User: The target is a GrpB family protein from Ensifer sesbaniae.

Target sequence: MPAIGWNRINVAHRAGRYDPCWPSLFEERAMAVTTLLFPFVSEIHHIGSTAVPGLAAKPKIDIDVVVSDQRMVPELSARLRSAGYTFHGDPYACNLWTFTADTRPCGTRLYLCETGNAAHAARLLFPDALREHQGLARHYDTLKRRLAREAKGDWDIYTNGKRGFINEVLGTGGNEKGAPLSPAGPSEEL

Starting minibinder sequence: MSEEEKEIRKEFKEINKQAAEIVRKLRSGKLSDEESVKYLLELLKLMIKFEILQDKFDEAIKKEKQ

Structure prediction before any mutation:
Amino acid sequence: MPAIGWNRINVAHRAGRYDPCWPSLFEERAMAVTTLLFPFVSEIHHIGSTAVPGLAAKPKIDIDVVVSDQRMVPELSARLRSAGYTFHGDPYACNLWTFTADTRPCGTRLYLCETGNAAHAARLLFPDALREHQGLARHYDTLKRRLAREAKGDWDIYTNGKRGFINEVLGTGGNEKGAPLSPAGPSEEL
Amino acid sequence: MSEEEKEIRKEFKEINKQAAEIVRKLRSGKLSDEESVKYLLELLKLMIKFEILQDKFDEAIKKEKQ
Repeated sequence: MPAIGWNRINVAHRAGRYDPCWPSLFEERAMAVTTLLFPFVSEIHHIGSTAVPGLAAKPKIDIDVVVSDQRMVPELSARLRSAGYTFHGDPYACNLWTFTADTRPCGTRLYLCETGNAAHAARLLFPDALREHQGLARHYDTLKRRLAREAKGDWDIYTNGKRGFINEVLGTGGNEKGAPLSPAGPSEEL
Repeated sequence: MSEEEKEIRKEFKEINKQAAEIVRKLRSGKLSDEESVKYLLELLKLMIKFEILQDKFDEAIKKEKQ
């Protein structure tokens, strides 16, 4: 066998190329969750980078579930746990009750939240913004793939590279923009 | 929880606070087109930072449970 197996092992734990099956995986999992939590689901949404066609992402389907009555969260959490979800509390300090499941071919991260949750509202706007602005999505996708290659497991390099991209590309969107968006890192393009 | 986890959670709280303020402004109906683009770009920055911290937090949790 060629040596490509070693590189594939490392890629499985980082952002990879967009998989066109992700929307259908979301729909299948959303149907199952809506049935399981019936009738308490007000909305269910595909969020995160896997919700943006063409964007590199870790292969995990992120789902926001909006319930209309926060008093039901303990009951719905119990249903999710008995269906094989692992409960993680509110790990991101934004009132998103977080669950994971080892679904195949990629995992599921599911969030229960109340109507009007501000983090949820932001998470809806994120994929919509990138879908509406394909040039930004492609630049971000290129950066994520480059950083995954270059970081070699060094999180500080990975995070600083993303911050640099934000400052140079997104922060320079002033009134007059004729110049190409080209950080100093990549080789020749255009 | 580790010191790394505690620090990451503080960063999450700050991101969530800033994102909520921006969402409120974007939904106010009071922004010019130029202002709306500016705040949308700020929100994108926050969501990218959130994704980065989410990955760091998930890695920290995975190591702790091993």

Expert: All structures here, and every verdict on whether binding rises, falls or holds, are computed rather than measured.

User: What does V23Y do to the starting binder?

Expert: Predicted affinity decreases. In the binder's first helix, V23 rests against target A121 and A122. Tyrosine reaches only A121, and the binder shifts, which suggests the ring is too bulky for this spot. The starting design remains the current lead.

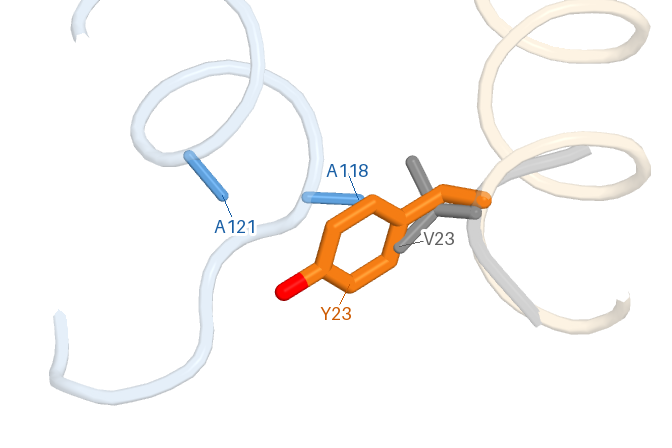
V23Y beside target A118 and A121, with the old side chain gray, the new one orange and target residues blue. Only one of the repeated predictions is pictured each time, with dashes for its possible hydrogen bonds; some don't hold up in repeat predictions, and the text doesn't count them.

User: What about L41Y?

Expert: It is predicted to be harmless. In the second helix, L41 contacts target L170, and tyrosine adds target L136 and L181. There seems to be room for a ring, but the extra contact brings no clear benefit, so leucine stays.

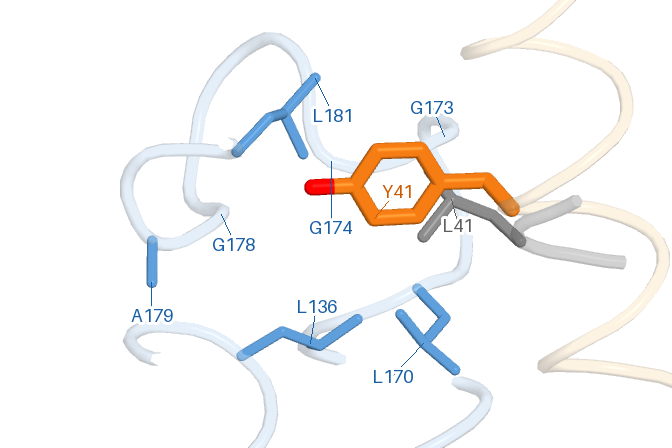
L41Y with target L136, L170 and L181.

User: And F57Y?

Expert: This is a predicted gain, and the mutant becomes the current lead. Either ring lies against P91 and Y92 in a target loop. Tyrosine's hydroxyl may suit a partly exposed position, but no new hydrogen bond appears, and the contacts don't explain the improvement.

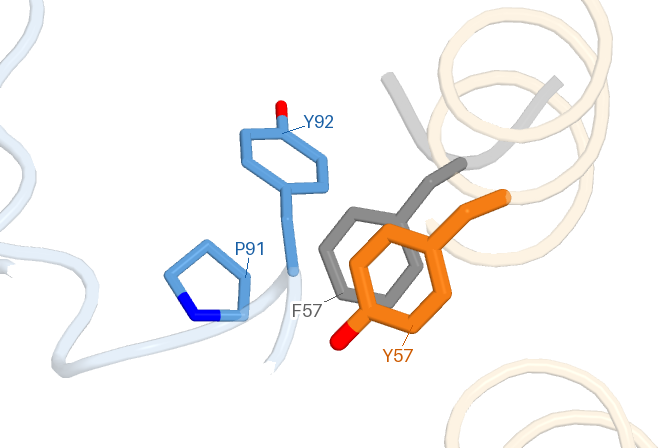
F57Y with target P91 and Y92.

User: How does K13R/D55I/D58W fare?

Expert: The combination is predicted to be tolerated, and is not carried forward. Binder R13 touches target A93, as lysine did. I55 trades a salt bridge with target K58 for contact with target V11. W58 gives up the salt bridge to target R109, but still hydrogen-bonds to target Y92 and lies against target H88 and P91. In the shifted pose, new packing may offset the lost charge pairs.

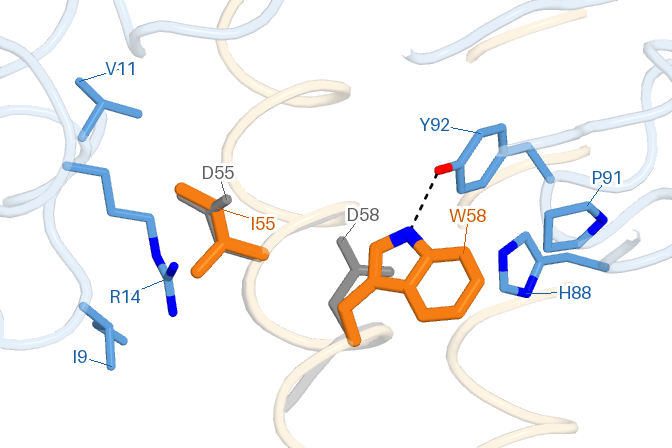
D55I and D58W with target V11, H88, P91 and Y92.

User: What happens with Q54D?

Expert: It is expected to hurt, so glutamine stays. From the second helix, Q54 leans on target Y92 and R109 and hydrogen-bonds to target Y111. Aspartate makes only a salt bridge with R109, and the binder moves. Glutamine's longer reach appears to be worth more than the added charge.

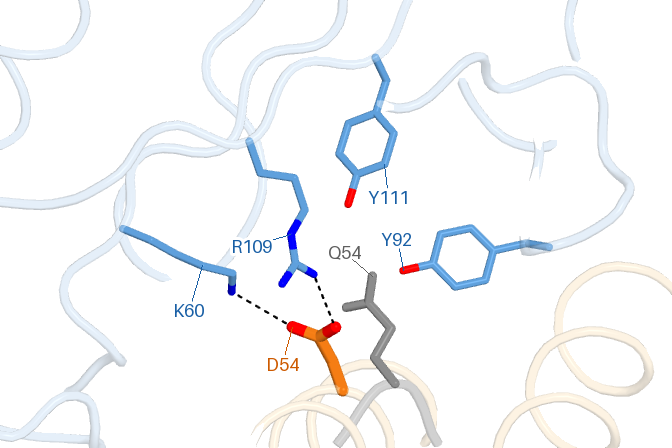
Q54D with target Y92, R109 and Y111.

User: What is the effect of A20L?

Expert: Predicted affinity decreases sharply, and alanine is retained. In the first helix, A20 only grazes target A118. Leucine presses against it, while binder N16 loses its hydrogen bond to the backbone of target A93, and binder V23 loses target A121. The larger side chain probably disturbs how its neighbours sit.

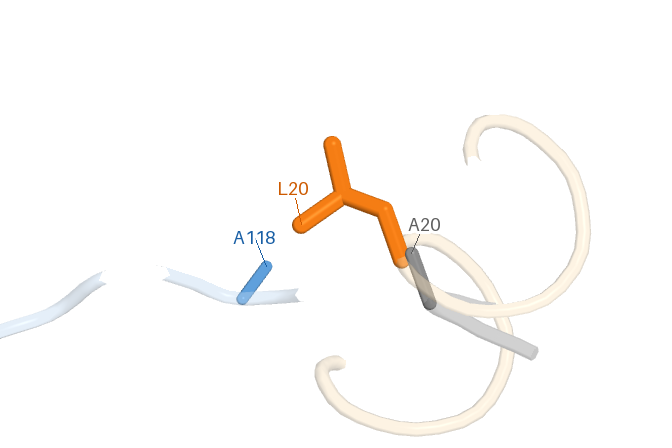
A20L beside target A118.

User: And F12W?

Expert: A predicted loss, leaving the current lead unchanged. Binder F12, in the first helix, contacts target Y92, and tryptophan adds P91. However, the binder shifts, R9 loses its hydrogen bonds to the target backbone at D90 and P91, and N16 loses its bond to A93. The larger ring seems to unsettle the grip on this loop.

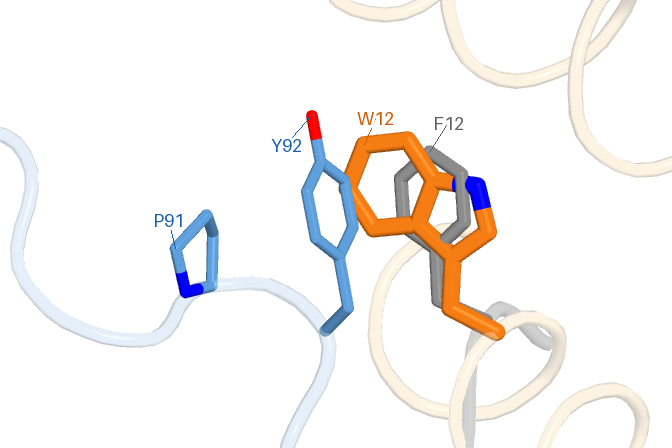
F12W with target P91 and Y92.

User: What does K62A do?

Expert: It is predicted to be advantageous, and joins F57Y in the current lead. Neither side chain, late in the second helix, makes lasting contact with the target. The pose adjusts, bringing binder L41 against target L181 and binder L44 against target L170. Alanine favors helices and removes a charge, but any such explanation is indirect and uncertain.

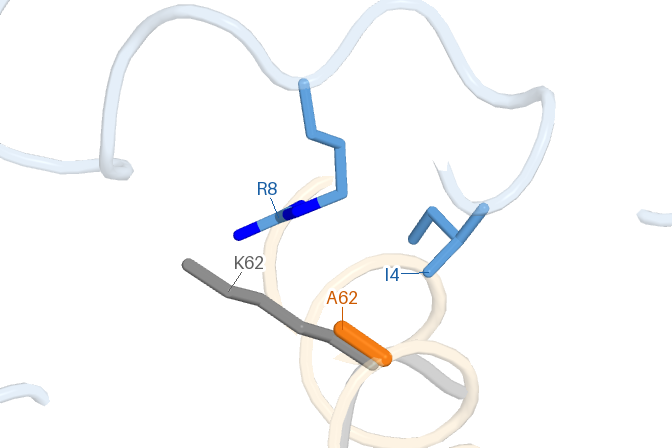
K62A with target I4 and R8.

User: How about D58N?

Expert: It is predicted to be harmful, so aspartate stays. Binder D58, in the second helix, hydrogen-bonds to target Y92 and forms a salt bridge with target R109. Neutral asparagine only brushes Y92, and the pose shifts. Unlike the earlier tryptophan, it loses the hydrogen bond as well as the charge pair, which may account for the difference.

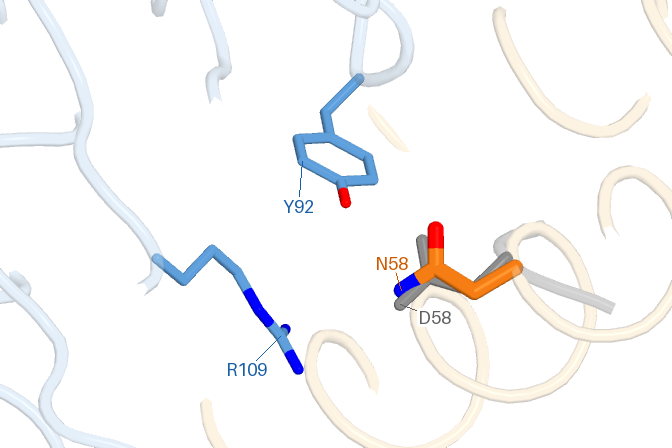
D58N with target Y92 and R109.

User: What about F12L?

Expert: Predicted affinity decreases, and the substitution is dropped. Leucine still touches target Y92, but the binder moves and its N16 no longer hydrogen-bonds to the backbone of target Y92 and A93. Together with the tryptophan result, this suggests that phenylalanine's size and shape help position the first helix.

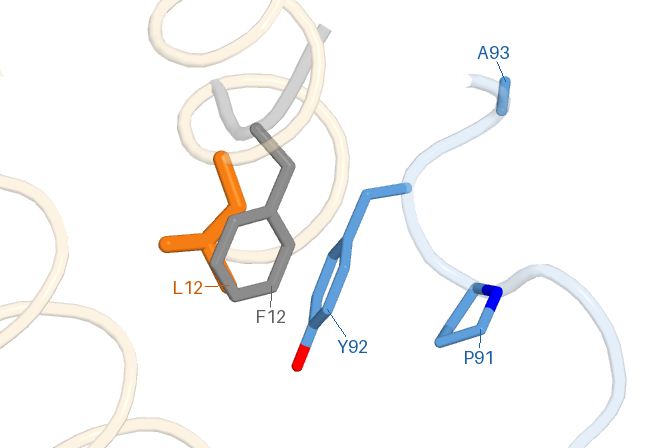
F12L with target P91, Y92 and A93.

User: And D58Q?

Expert: The result is a large predicted loss, so the current lead stands. Glutamine gives up aspartate's bonds to target Y92 and R109 and merely skims target W6 in a shifted pose. As with asparagine, nothing appears to replace those anchors, though the contacts don't show why this loss is greater.

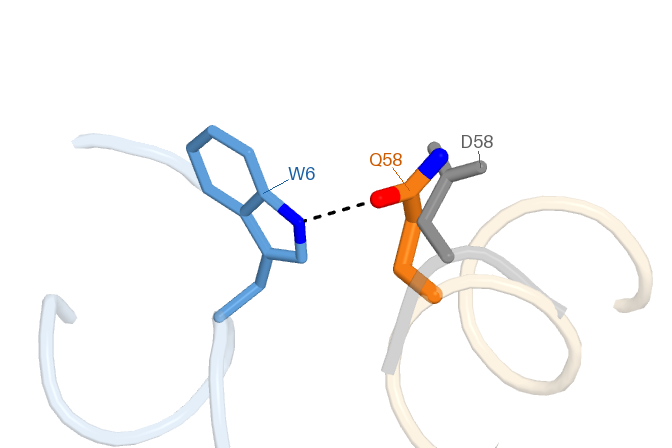
D58Q beside target W6.

User: How does N16H/R27L/L43M fare?

Expert: It is predicted to be severely damaging, and is discarded. Binder H16 touches target Y92, C94 and A119, but lacks asparagine's backbone hydrogen bonds. L27 loses arginine's faint contact with target A121, and M43 contacts target A122 in place of L125. The pose also shifts. The missing hydrogen bonds are a plausible cause, but these substitutions cannot be judged separately.

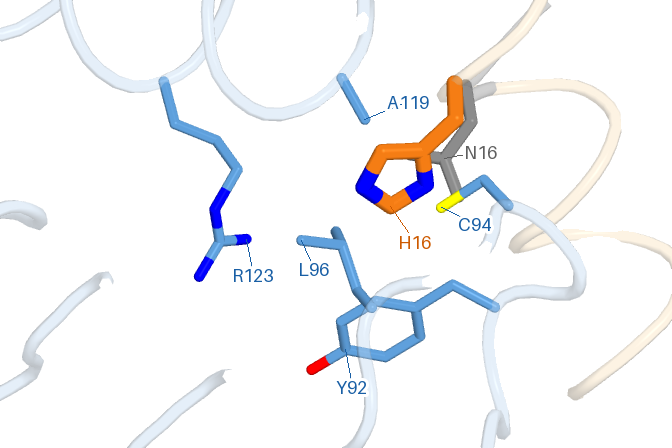
N16H with target Y92, C94 and A119.

User: What happens with F12L/E34D/A62V?

Expert: This mutant is expected to hurt considerably, and is set aside. Binder L12 still meets target Y92, the pose shifts, and binder N16 again loses its backbone hydrogen bonds. Binder positions 34 and 62 have no stable target contact before or after. F12L alone gives a smaller predicted loss, so the others may add to it, perhaps because aspartate and valine are poorer helix formers.

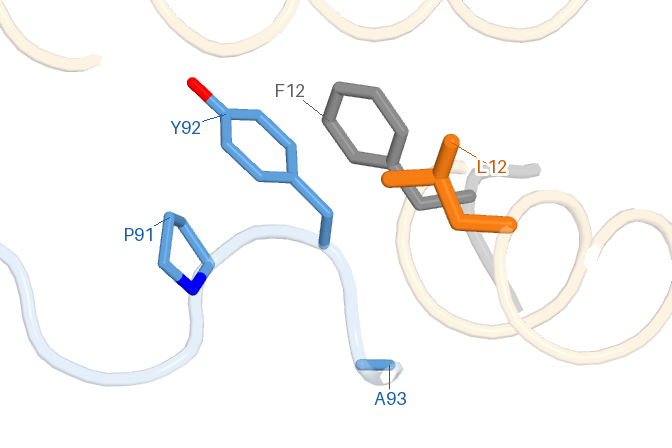
F12L with target P91, Y92 and A93.

User: And F12V/A20I/I61L?

Expert: Predicted affinity decreases steeply, and none of these is kept. Binder V12 still touches target Y92, I20 presses on target A118, and L61 loses isoleucine's light contact with target W6. Binder N16 again loses its hold on the target backbone. This fits the earlier results at positions 12 and 20, although no single substitution can be blamed.

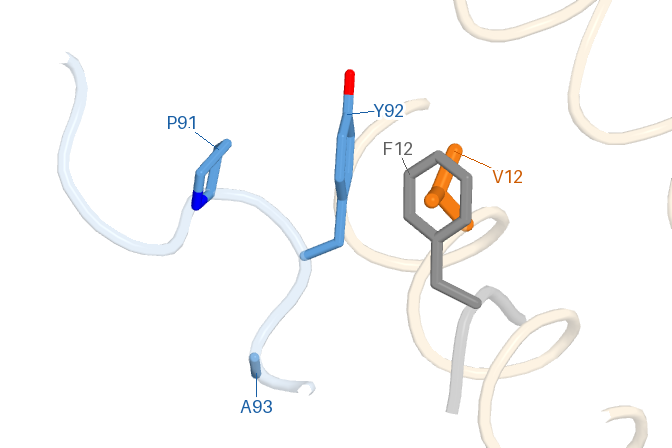
F12V with target P91, Y92 and A93.

User: What does K65A do?

Expert: Predicted affinity is essentially unchanged, so lysine remains. Near the binder's C-terminus, K65 has no persistent target contact, and alanine only grazes target N7. The position appears to contribute little.

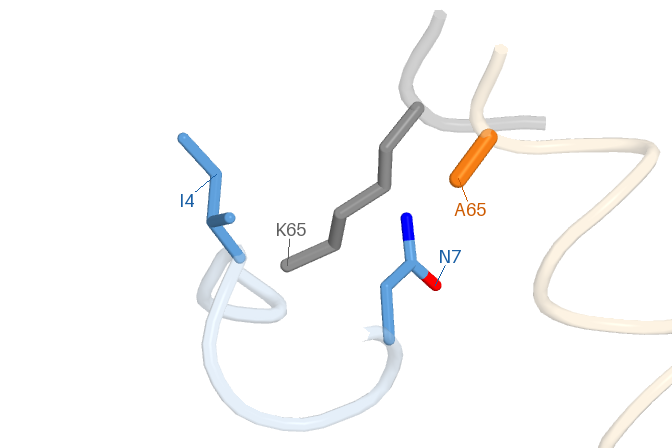
K65A with target I4 and N7.

User: What about L40Q/L44I/E59R?

Expert: Predicted affinity increases, and this mutant becomes the current lead. All the substitutions lie in the second helix. Where L40 had no stable contact, glutamine meets target A129 and E132 and hydrogen-bonds to H133. I44 keeps target F126 and L130, exchanging L136 and L170 for A129 and H133. E59 only brushed target W155, whereas arginine lies against it and forms a salt bridge with target D156. The new polar pairings plausibly help, but the credit belongs to the set.

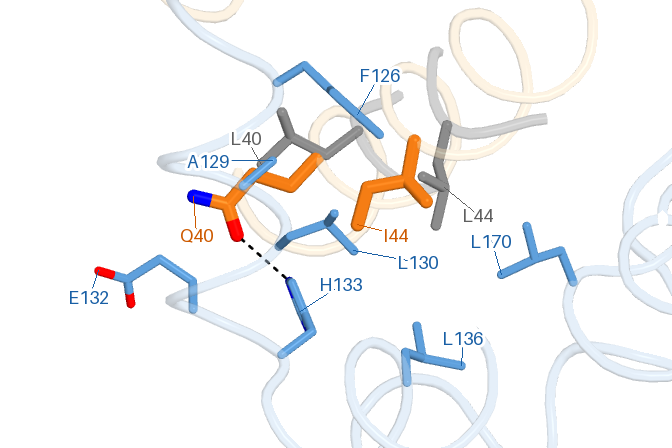
L40Q and L44I with target F126, A129, L130, E132 and H133.

User: And K49Q?

Expert: It is predicted to be tolerated, with no clear gain, so lysine stays. Either side chain rests against target I166 from the second helix, suggesting that this contact depends on the carbon chain more than the charge.

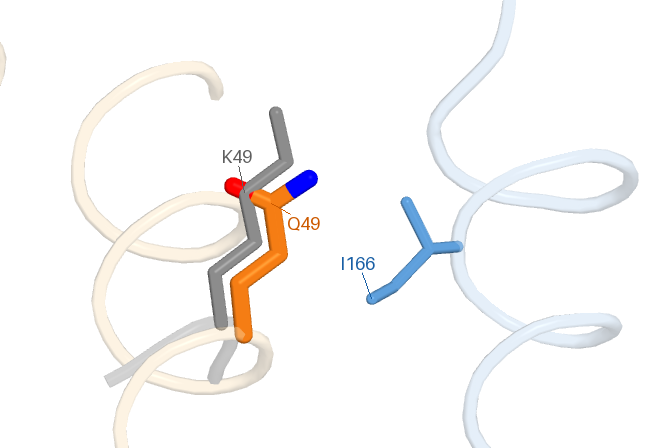
K49Q beside target I166.

User: Which design is best overall, and what does this target want from a binder?

Expert: The best is L40Q/L44I/F57Y/E59R/K62A, a large predicted gain over the start, with a confidently modelled interface.

Final sequence: MSEEEKEIRKEFKEINKQAAEIVRKLRSGKLSDEESVKYQLELIKLMIKFEILQDKYDRAIAKEKQ

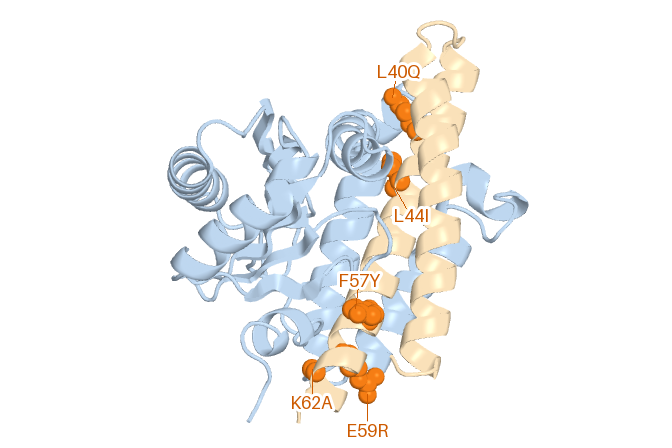
The final complex, with the target pale blue, the binder pale orange and side chains that differ from the start as orange spheres.

The predictions favor a close fit to the target loop from D90 to C94. Binder R9 and N16 hydrogen-bond to its backbone, and N16's bond to A93 disappears in most mutants with a predicted loss. Around target Y92, they favor phenylalanine at binder position 12, glutamine at 54 and tyrosine at 57. Aspartate suits binder position 58, linking target Y92 and R109, although tryptophan is tolerated there alongside other substitutions.

Against target A118, A121 and A122, the predictions favor compact side chains, namely binder A20 and V23. Nonpolar binder L43, I44, M47 and I48 cover the target surface around L125, F126, L130 and I166. Binder E51 and D55 pair with target lysines, though E51 is untested and D55 can be replaced in combination. Binder Q40 and R59, favored together with I44, reach target H133 and D156. Alanine is preferred to lysine at binder position 62, while 41, 49 and 65 accept the alternatives tried.

The predictions argue against extra bulk at binder positions 20 and 23, resizing F12, shortening Q54 to aspartate, and replacing D58 with a neutral amide. Added contact tends not to pay when it disturbs the hydrogen bonds to the target loop.